The target is C-type lectin domain family 4 member A, isoform X2, from oysters (Ostreidae), or possibly one domain of that protein.

Target sequence: MEEEPEETIECPGVWEENDGSKYCFVISKADWDLAERKCSMMGGHLVAIESESEDMWIYERMNFYTNITGPDAKWWSGGTDKDSEDIFYWQHSRQNLTFDKWNYGDPSGDKDENCLLLLLLDHWQDYPCSDEYSFICEK

Starting nanobody, numbered sequentially along the chain, as is the target: QVQLVESGGGLVQAGGSLRLSCAASGFTVSTNSMAWYRQAPGKEREWVAAILTRINSLKYADSVKGRFTISRDNAKNTVYLQMNSLKPEDTAVYYCYVEHGGDYWGQGTQVTVSA

A model of the two together, with the target as the first chain:
Amino acid sequence: MEEEPEETIECPGVWEENDGSKYCFVISKADWDLAERKCSMMGGHLVAIESESEDMWIYERMNFYTNITGPDAKWWSGGTDKDSEDIFYWQHSRQNLTFDKWNYGDPSGDKDENCLLLLLLDHWQDYPCSDEYSFICEK
Amino acid sequence: QVQLVESGGGLVQAGGSLRLSCAASGFTVSTNSMAWYRQAPGKEREWVAAILTRINSLKYADSVKGRFTISRDNAKNTVYLQMNSLKPEDTAVYYCYVEHGGDYWGQGTQVTVSA
């Protein structure tokens, strides 16, 4: 059972509902660990994408935000290989990916810790978790 | 190896038109989302137009809507930016951009719009 964070924060935007889940699109940038902590403080977790329909809905919402972020914005999800190189899992559930939309040649097999990044201009990519990007929380 | 080569920039008077070309190699423009960006002196690079291939949609920055048109010629593996009704504020270096297993930028082409 996950413990609630001791401190809470609010979604800087609004929680957007899709198919029983709620999503917060956070435009301010953070590295993956900070992003995950902020989602936890909001009562959620970094987004886990488990179906084509969920992926497409999130993609359309990222597209909605392009007037603010530009179309080249990148968004952290909850996917990571920190505990297992080249084997991505969703941090919140600790379950391996059952659906994926990896870009050609990704995940790269890089020895660095990598986290799953969502893009408008391409499919999913793996990037160093220490890089700072926008992020999406789910609850 | 991914390469992007922009051309078509130059000096033009306000109200004029230019068409920029971005010749691509190492990937197929018909299956990849692509964008044009620009950077004016002393300003941050900003996007101008994009083709979102995944949803077959075109996007434009508010500052260029109705004046600029992004398009592609799949046979030539080339993306275009048609720029009409140019203003001095459009003066910038224009860059073609693709994410194809990474971020790739062209070298840029200078557009200068004189009053």

All structures and outcomes described here are predictions from modelling, and none has been checked in the laboratory.

The first variant is A50G/G101N. In the starting nanobody, A50 in CDR2 rests on target P71, while G101 in CDR3 only grazes target N103, D122 and Q125. Computed binding goes down sharply, and the starting design remains the baseline. The variant cannot be placed on the target with confidence, so there are no new contacts to read. Losing the methyl group against the proline could be responsible, as could adding an amide side chain in CDR3, but the paired substitutions cannot be judged separately.

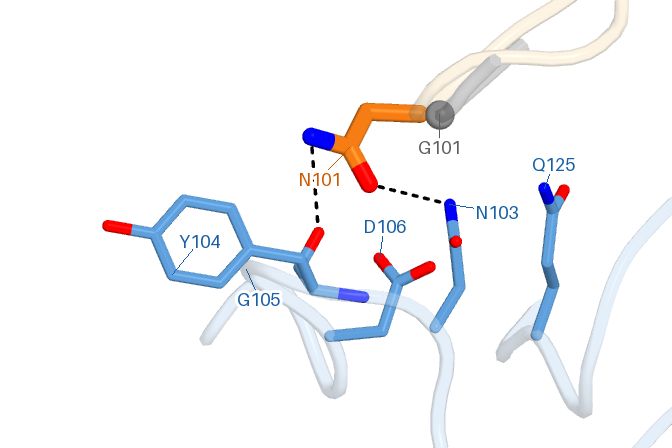
The G101N substitution, with the old residue in gray, the new one in orange and target residues N103, Y104, G105, D106 and Q125 in blue. Throughout, dashed lines are the polar contacts of just the one model drawn; the text goes by what most predictions agree on, which may be fewer bonds.

R54I changes a CDR2 arginine that forms a salt bridge with target D55 and lies against target Y59 and K101, close to the lysine's positive charge. This variant is predicted to bind more tightly and becomes the baseline. The isoleucine keeps the contact with Y59 and also meets target L121, D122 and H123. Elsewhere, the backbone of binder G101 gains a hydrogen bond to D122, while binder K59 loses one to target T66. A compact, branched, uncharged side chain probably suits this patch, and relief from the repulsion with K101 may help offset the lost salt bridge.

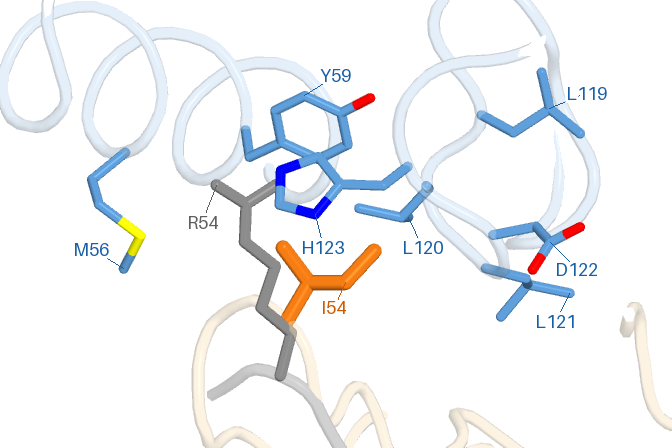
The R54I substitution beside target Y59, L121, D122 and H123.

The next variant, I54R/Y97H, restores the arginine in place of that isoleucine and also alters CDR3, where Y97 lies against target L121. It is inferior by the score, so I54 and Y97 stay. R54 recovers its salt bridge with D55 along with its proximity to K101, and H97 hardly reaches L121. The earlier comparison suggests that the arginine accounts for at least part of the loss. The smaller histidine may also cover the leucine less well, but its effect is not isolated.

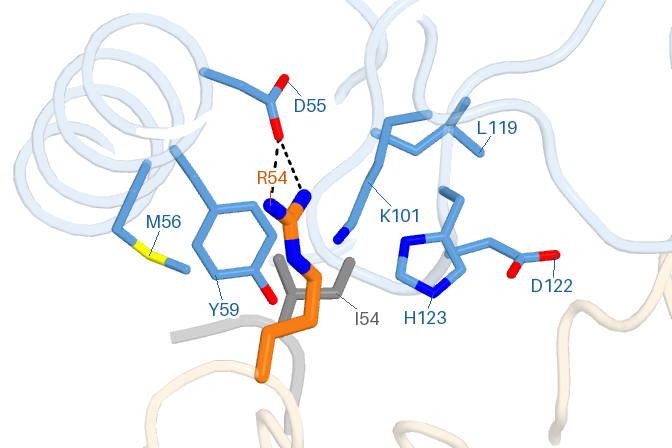
The I54R substitution near target D55, Y59, K101 and H123.

I55V shortens a CDR2 side chain that sits against M56, Y59, E60 and N63 on a target helix. Computed binding is essentially unchanged, and the substitution is not adopted. Valine gives up M56, keeps the rest of the helix contacts and touches target L120. Nearby, binder S57 gains a hydrogen bond to N63 and binder K59 settles against it, while binder L52 loses touch with it. These small exchanges appear to cancel.

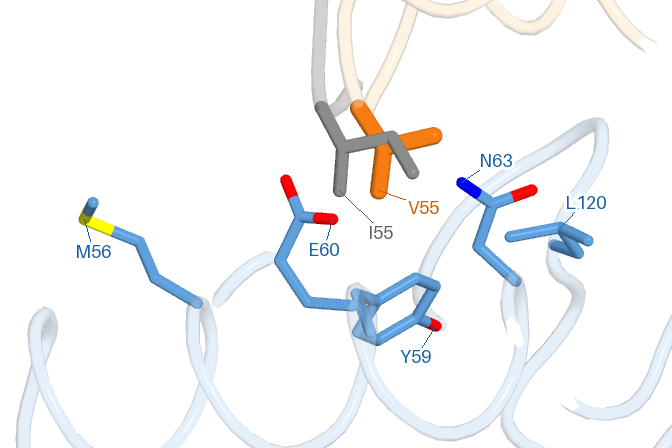
The I55V substitution with target M56, Y59, E60, N63 and L120.

G101A adds a methyl group in CDR3, at the glycine whose backbone bonds to target D122. The substitution is predicted to impair binding severely and is discarded. Yet the backbone hydrogen bond survives, and binder E99 even gains a contact with target L119. The contacts do not explain a loss of this size.

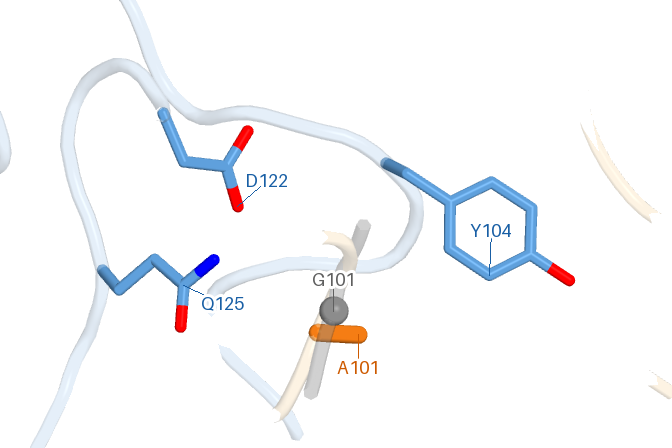
The G101A substitution near target Y104, D122 and Q125.

D103V replaces a CDR3 aspartate that formed a salt bridge with target K74 in the starting design but has no lasting contact in the current baseline. Computed binding goes up, and V103 is carried forward. The valine makes no steady contact either, and the only change at the interface is that binder K59 loses a hydrogen bond to the backbone of target N63. The benefit is therefore likely to be indirect. Removing a negative charge may help against an acidic target, or valine may influence the shape of CDR3, though the contacts establish neither.

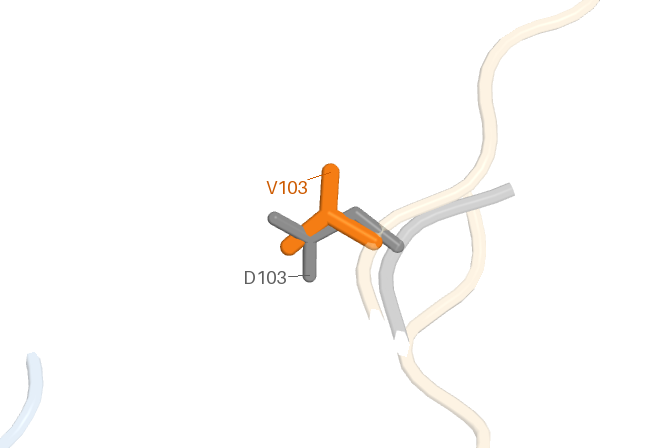
The D103V substitution, with no target residue near enough to be drawn.

L52I/I55V combines substitutions in CDR2. In the baseline, L52 touches target N63 and L120, and I55 lies along target M56, Y59, E60 and N63. The pair is predicted to boost binding, and both substitutions enter the baseline. I52 now touches only L120, and V55 lets go of M56. Meanwhile, binder S57 forms a hydrogen bond to N63, and binder K59 regains its bond to that residue's backbone. Reshaping the apolar side chains may leave these polar groups better placed around the asparagine. Because I55V alone made no clear difference on an earlier baseline, the gain may come from L52I or from the combination.

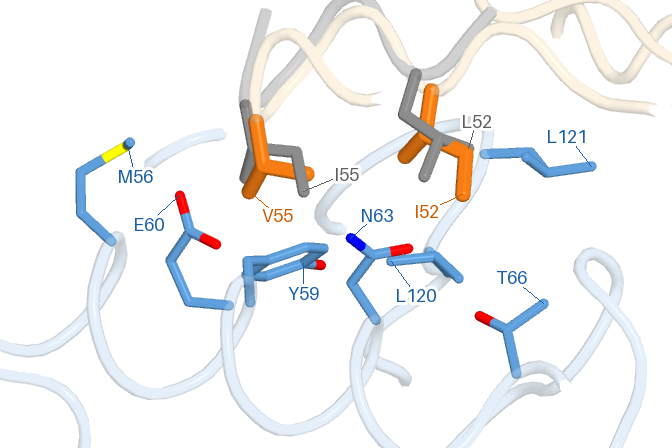
The L52I and I55V substitutions with target M56, Y59, E60, N63, T66, L120 and L121.

A50V enlarges the CDR2 alanine that rests on target P71. The score barely moves, and alanine is kept. Valine touches the same proline and finds no further partner, which suggests that there is room for a little more bulk here but nothing to gain from it.

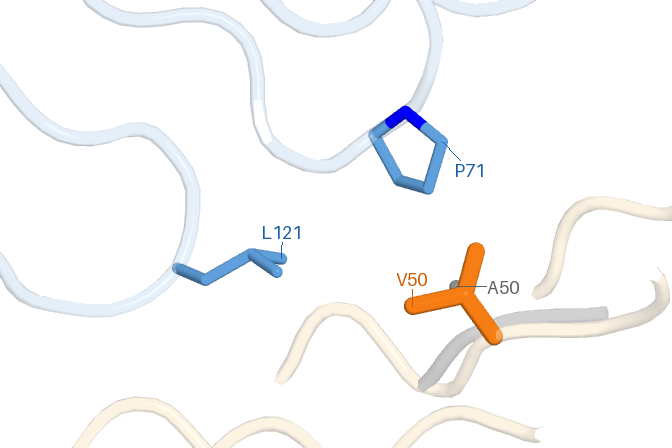
The A50V substitution beside target P71 and L121.

I54M puts a longer, unbranched side chain in place of the CDR2 isoleucine, which now contacts target Y59, D122 and H123. The variant is predicted to bind more weakly, so isoleucine stays. Methionine keeps those partners and extends to target L120 and L121, but in CDR3, binder H100 loses both its hydrogen bond and its packing with target Y104. The added reach may shift the nanobody at the expense of CDR3, and a flexible side chain generally costs more to hold in place. Touching more of the target does not guarantee a better prediction.

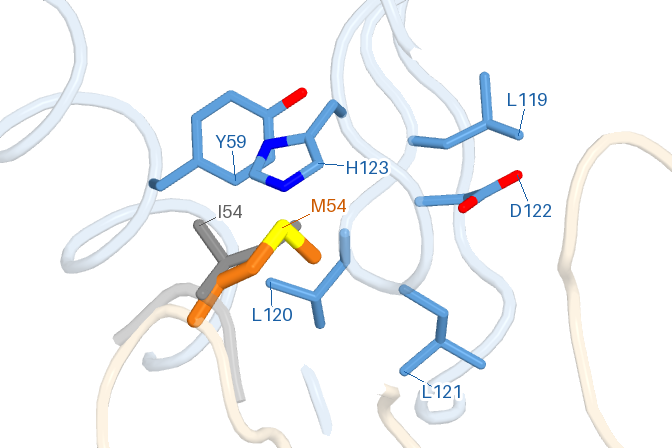
The I54M substitution among target Y59, L120, L121, D122 and H123.

G101S gives a small polar side chain to the CDR3 glycine that bonds through its backbone to target D122. Computed binding holds about level, and the baseline retains glycine. Serine preserves the backbone bond and adds no new contact. Since serine is larger than alanine, simple crowding is an unlikely explanation for the earlier G101A result. The hydroxyl may suit these polar surroundings better than a bare methyl group, but the two were tested on different baselines, so the comparison is uncertain.

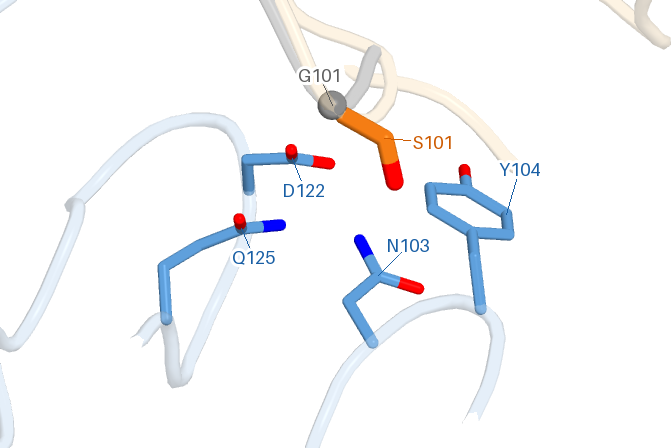
The G101S substitution near target N103, Y104, D122 and Q125.

E99D shortens a CDR3 glutamate that forms a salt bridge with target K74 and lies against target L121 and D122. This is predicted to diminish binding greatly, and E99 is retained. The aspartate no longer pairs with K74. It instead makes hydrogen bonds to target N103 and Q125, with its negative charge close to that of D122. Binder S33, K59 and Y97 also gain hydrogen bonds, while W47, I54 and Y97 each lose some packing. The likely reading is that glutamate's extra methylene carries the charge to the lysine, and that the new hydrogen bonds cannot make up for trading attraction for repulsion.

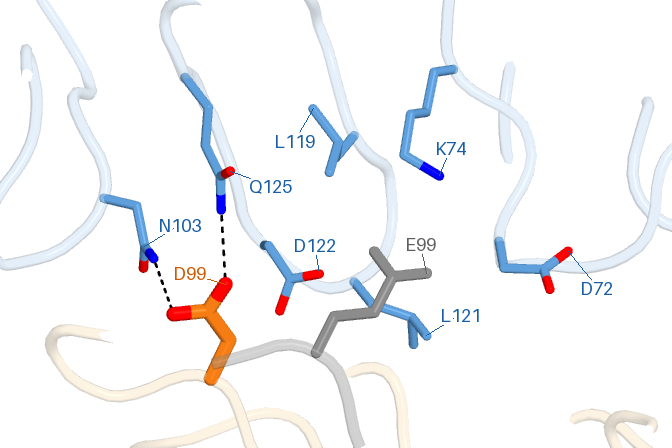
The E99D substitution with target K74, N103, L121, D122 and Q125.

S57D introduces a charge at the CDR2 serine that hydrogen-bonds to target N63. The variant is neither clearly superior nor inferior by the score, and serine stays. Aspartate also bonds to N63, although binder K59 loses its bond to the backbone of that residue. Either small polar side chain seems able to serve the asparagine, with no evident advantage from the charge.

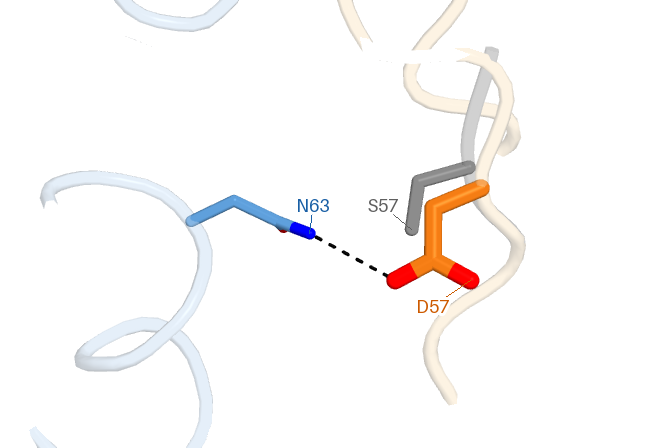
The S57D substitution beside target N63.

K59G removes the CDR2 lysine side chain, which bonds to the backbone of target N63 and lies against N63 and T66. Computed binding goes down, and the lysine is kept. Glycine makes no stable contact with the target. The losses also spread, as framework W47 parts from target G70 and binder H100 gives up its interactions with target Y104. The lysine probably helps to seat the nanobody on the helix, using its hydrocarbon stem for packing and its amino group for hydrogen bonding.

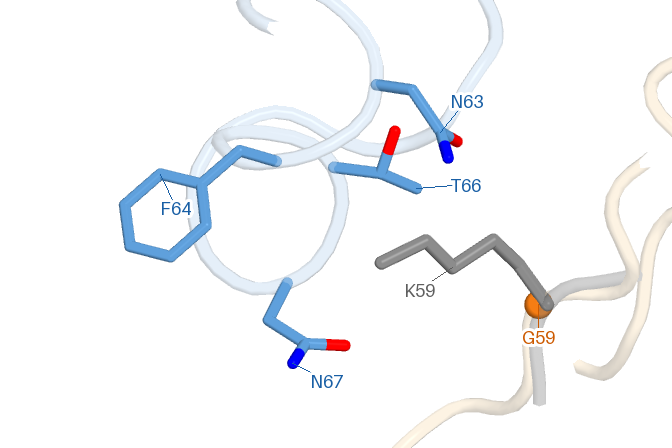
The K59G substitution near target N63, F64, T66 and N67.

S33Y places an aromatic ring in CDR1, where the serine sits against target L121. The variant is far inferior by the score and is set aside. Modelling yields no reliable arrangement of the complex, so the tyrosine's contacts are unknown. Although a ring can pack well on leucine, the serine already touches it, and there is probably too little space for so large a side chain.

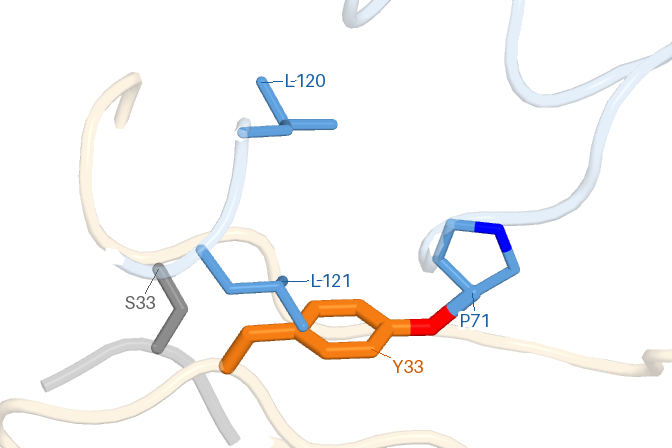
The S33Y substitution with target P71, L120 and L121.

I54Y exchanges the CDR2 isoleucine, with its contacts to target Y59, D122 and H123, for tyrosine. The substitution is predicted to leave binding much as it was, and the baseline stands. Tyrosine keeps Y59 and H123, leaves D122, and reaches target D55, M56 and K101, forming a hydrogen bond to D55. Binder H100 loses its hydrogen bond to target Y104. Unlike arginine, tyrosine engages D55 without bringing a positive charge near K101, and its gains appear roughly to balance its losses.

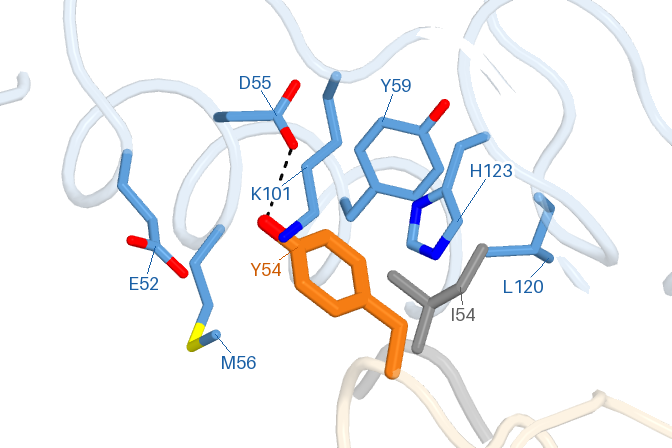
The I54Y substitution with target D55, M56, Y59, K101 and H123.

The best design overall carries L52I/R54I/I55V/D103V. It is far superior to the starting nanobody by the score, and its interface is predicted with confidence.

Final sequence: QVQLVESGGGLVQAGGSLRLSCAASGFTVSTNSMAWYRQAPGKEREWVAAIITIVNSLKYADSVKGRFTISRDNAKNTVYLQMNSLKPEDTAVYYCYVEHGGVYWGQGTQVTVSA

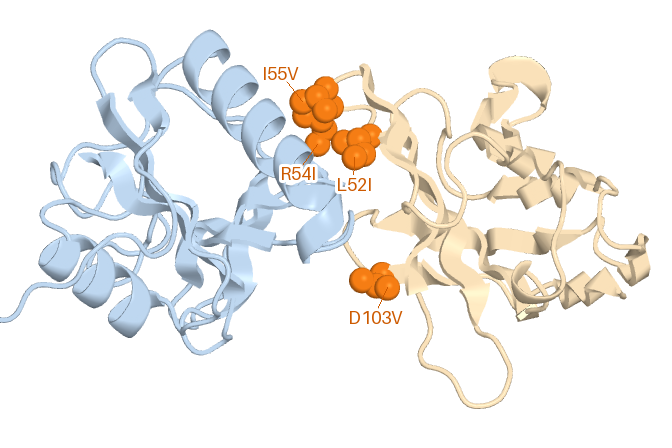
The final complex, with the target in pale blue, the nanobody in pale orange and the side chains that differ from the start as orange spheres.

Against this target, the predictions favor compact, branched apolar side chains in CDR2: I52 on target L120, I54 on target Y59, D122 and H123, and V55 along the helix at target Y59, E60 and N63. Tyrosine is an acceptable alternative at binder position 54. Target N63 is served by a small hydrogen-bonding residue at binder position 57 and by the long side chain of K59. Alanine or valine at binder position 50 covers target P71, beside framework W47, which spans target T66, N67, G70 and P71.

In the other loops, the predictions favor keeping S33 small and Y97 in place against target L121, with E99 long enough to reach target K74. Binder N32 and H100 bond to target Y104, though neither was varied. Glycine or serine at binder position 101 maintains the backbone bond to target D122, and valine is preferred to aspartate at binder position 103 despite making no steady contact. The choices to avoid, by these predictions, are a bulky ring at binder position 33, arginine or methionine at 54, glycine at 59, the shorter acid at 99 and alanine at 101.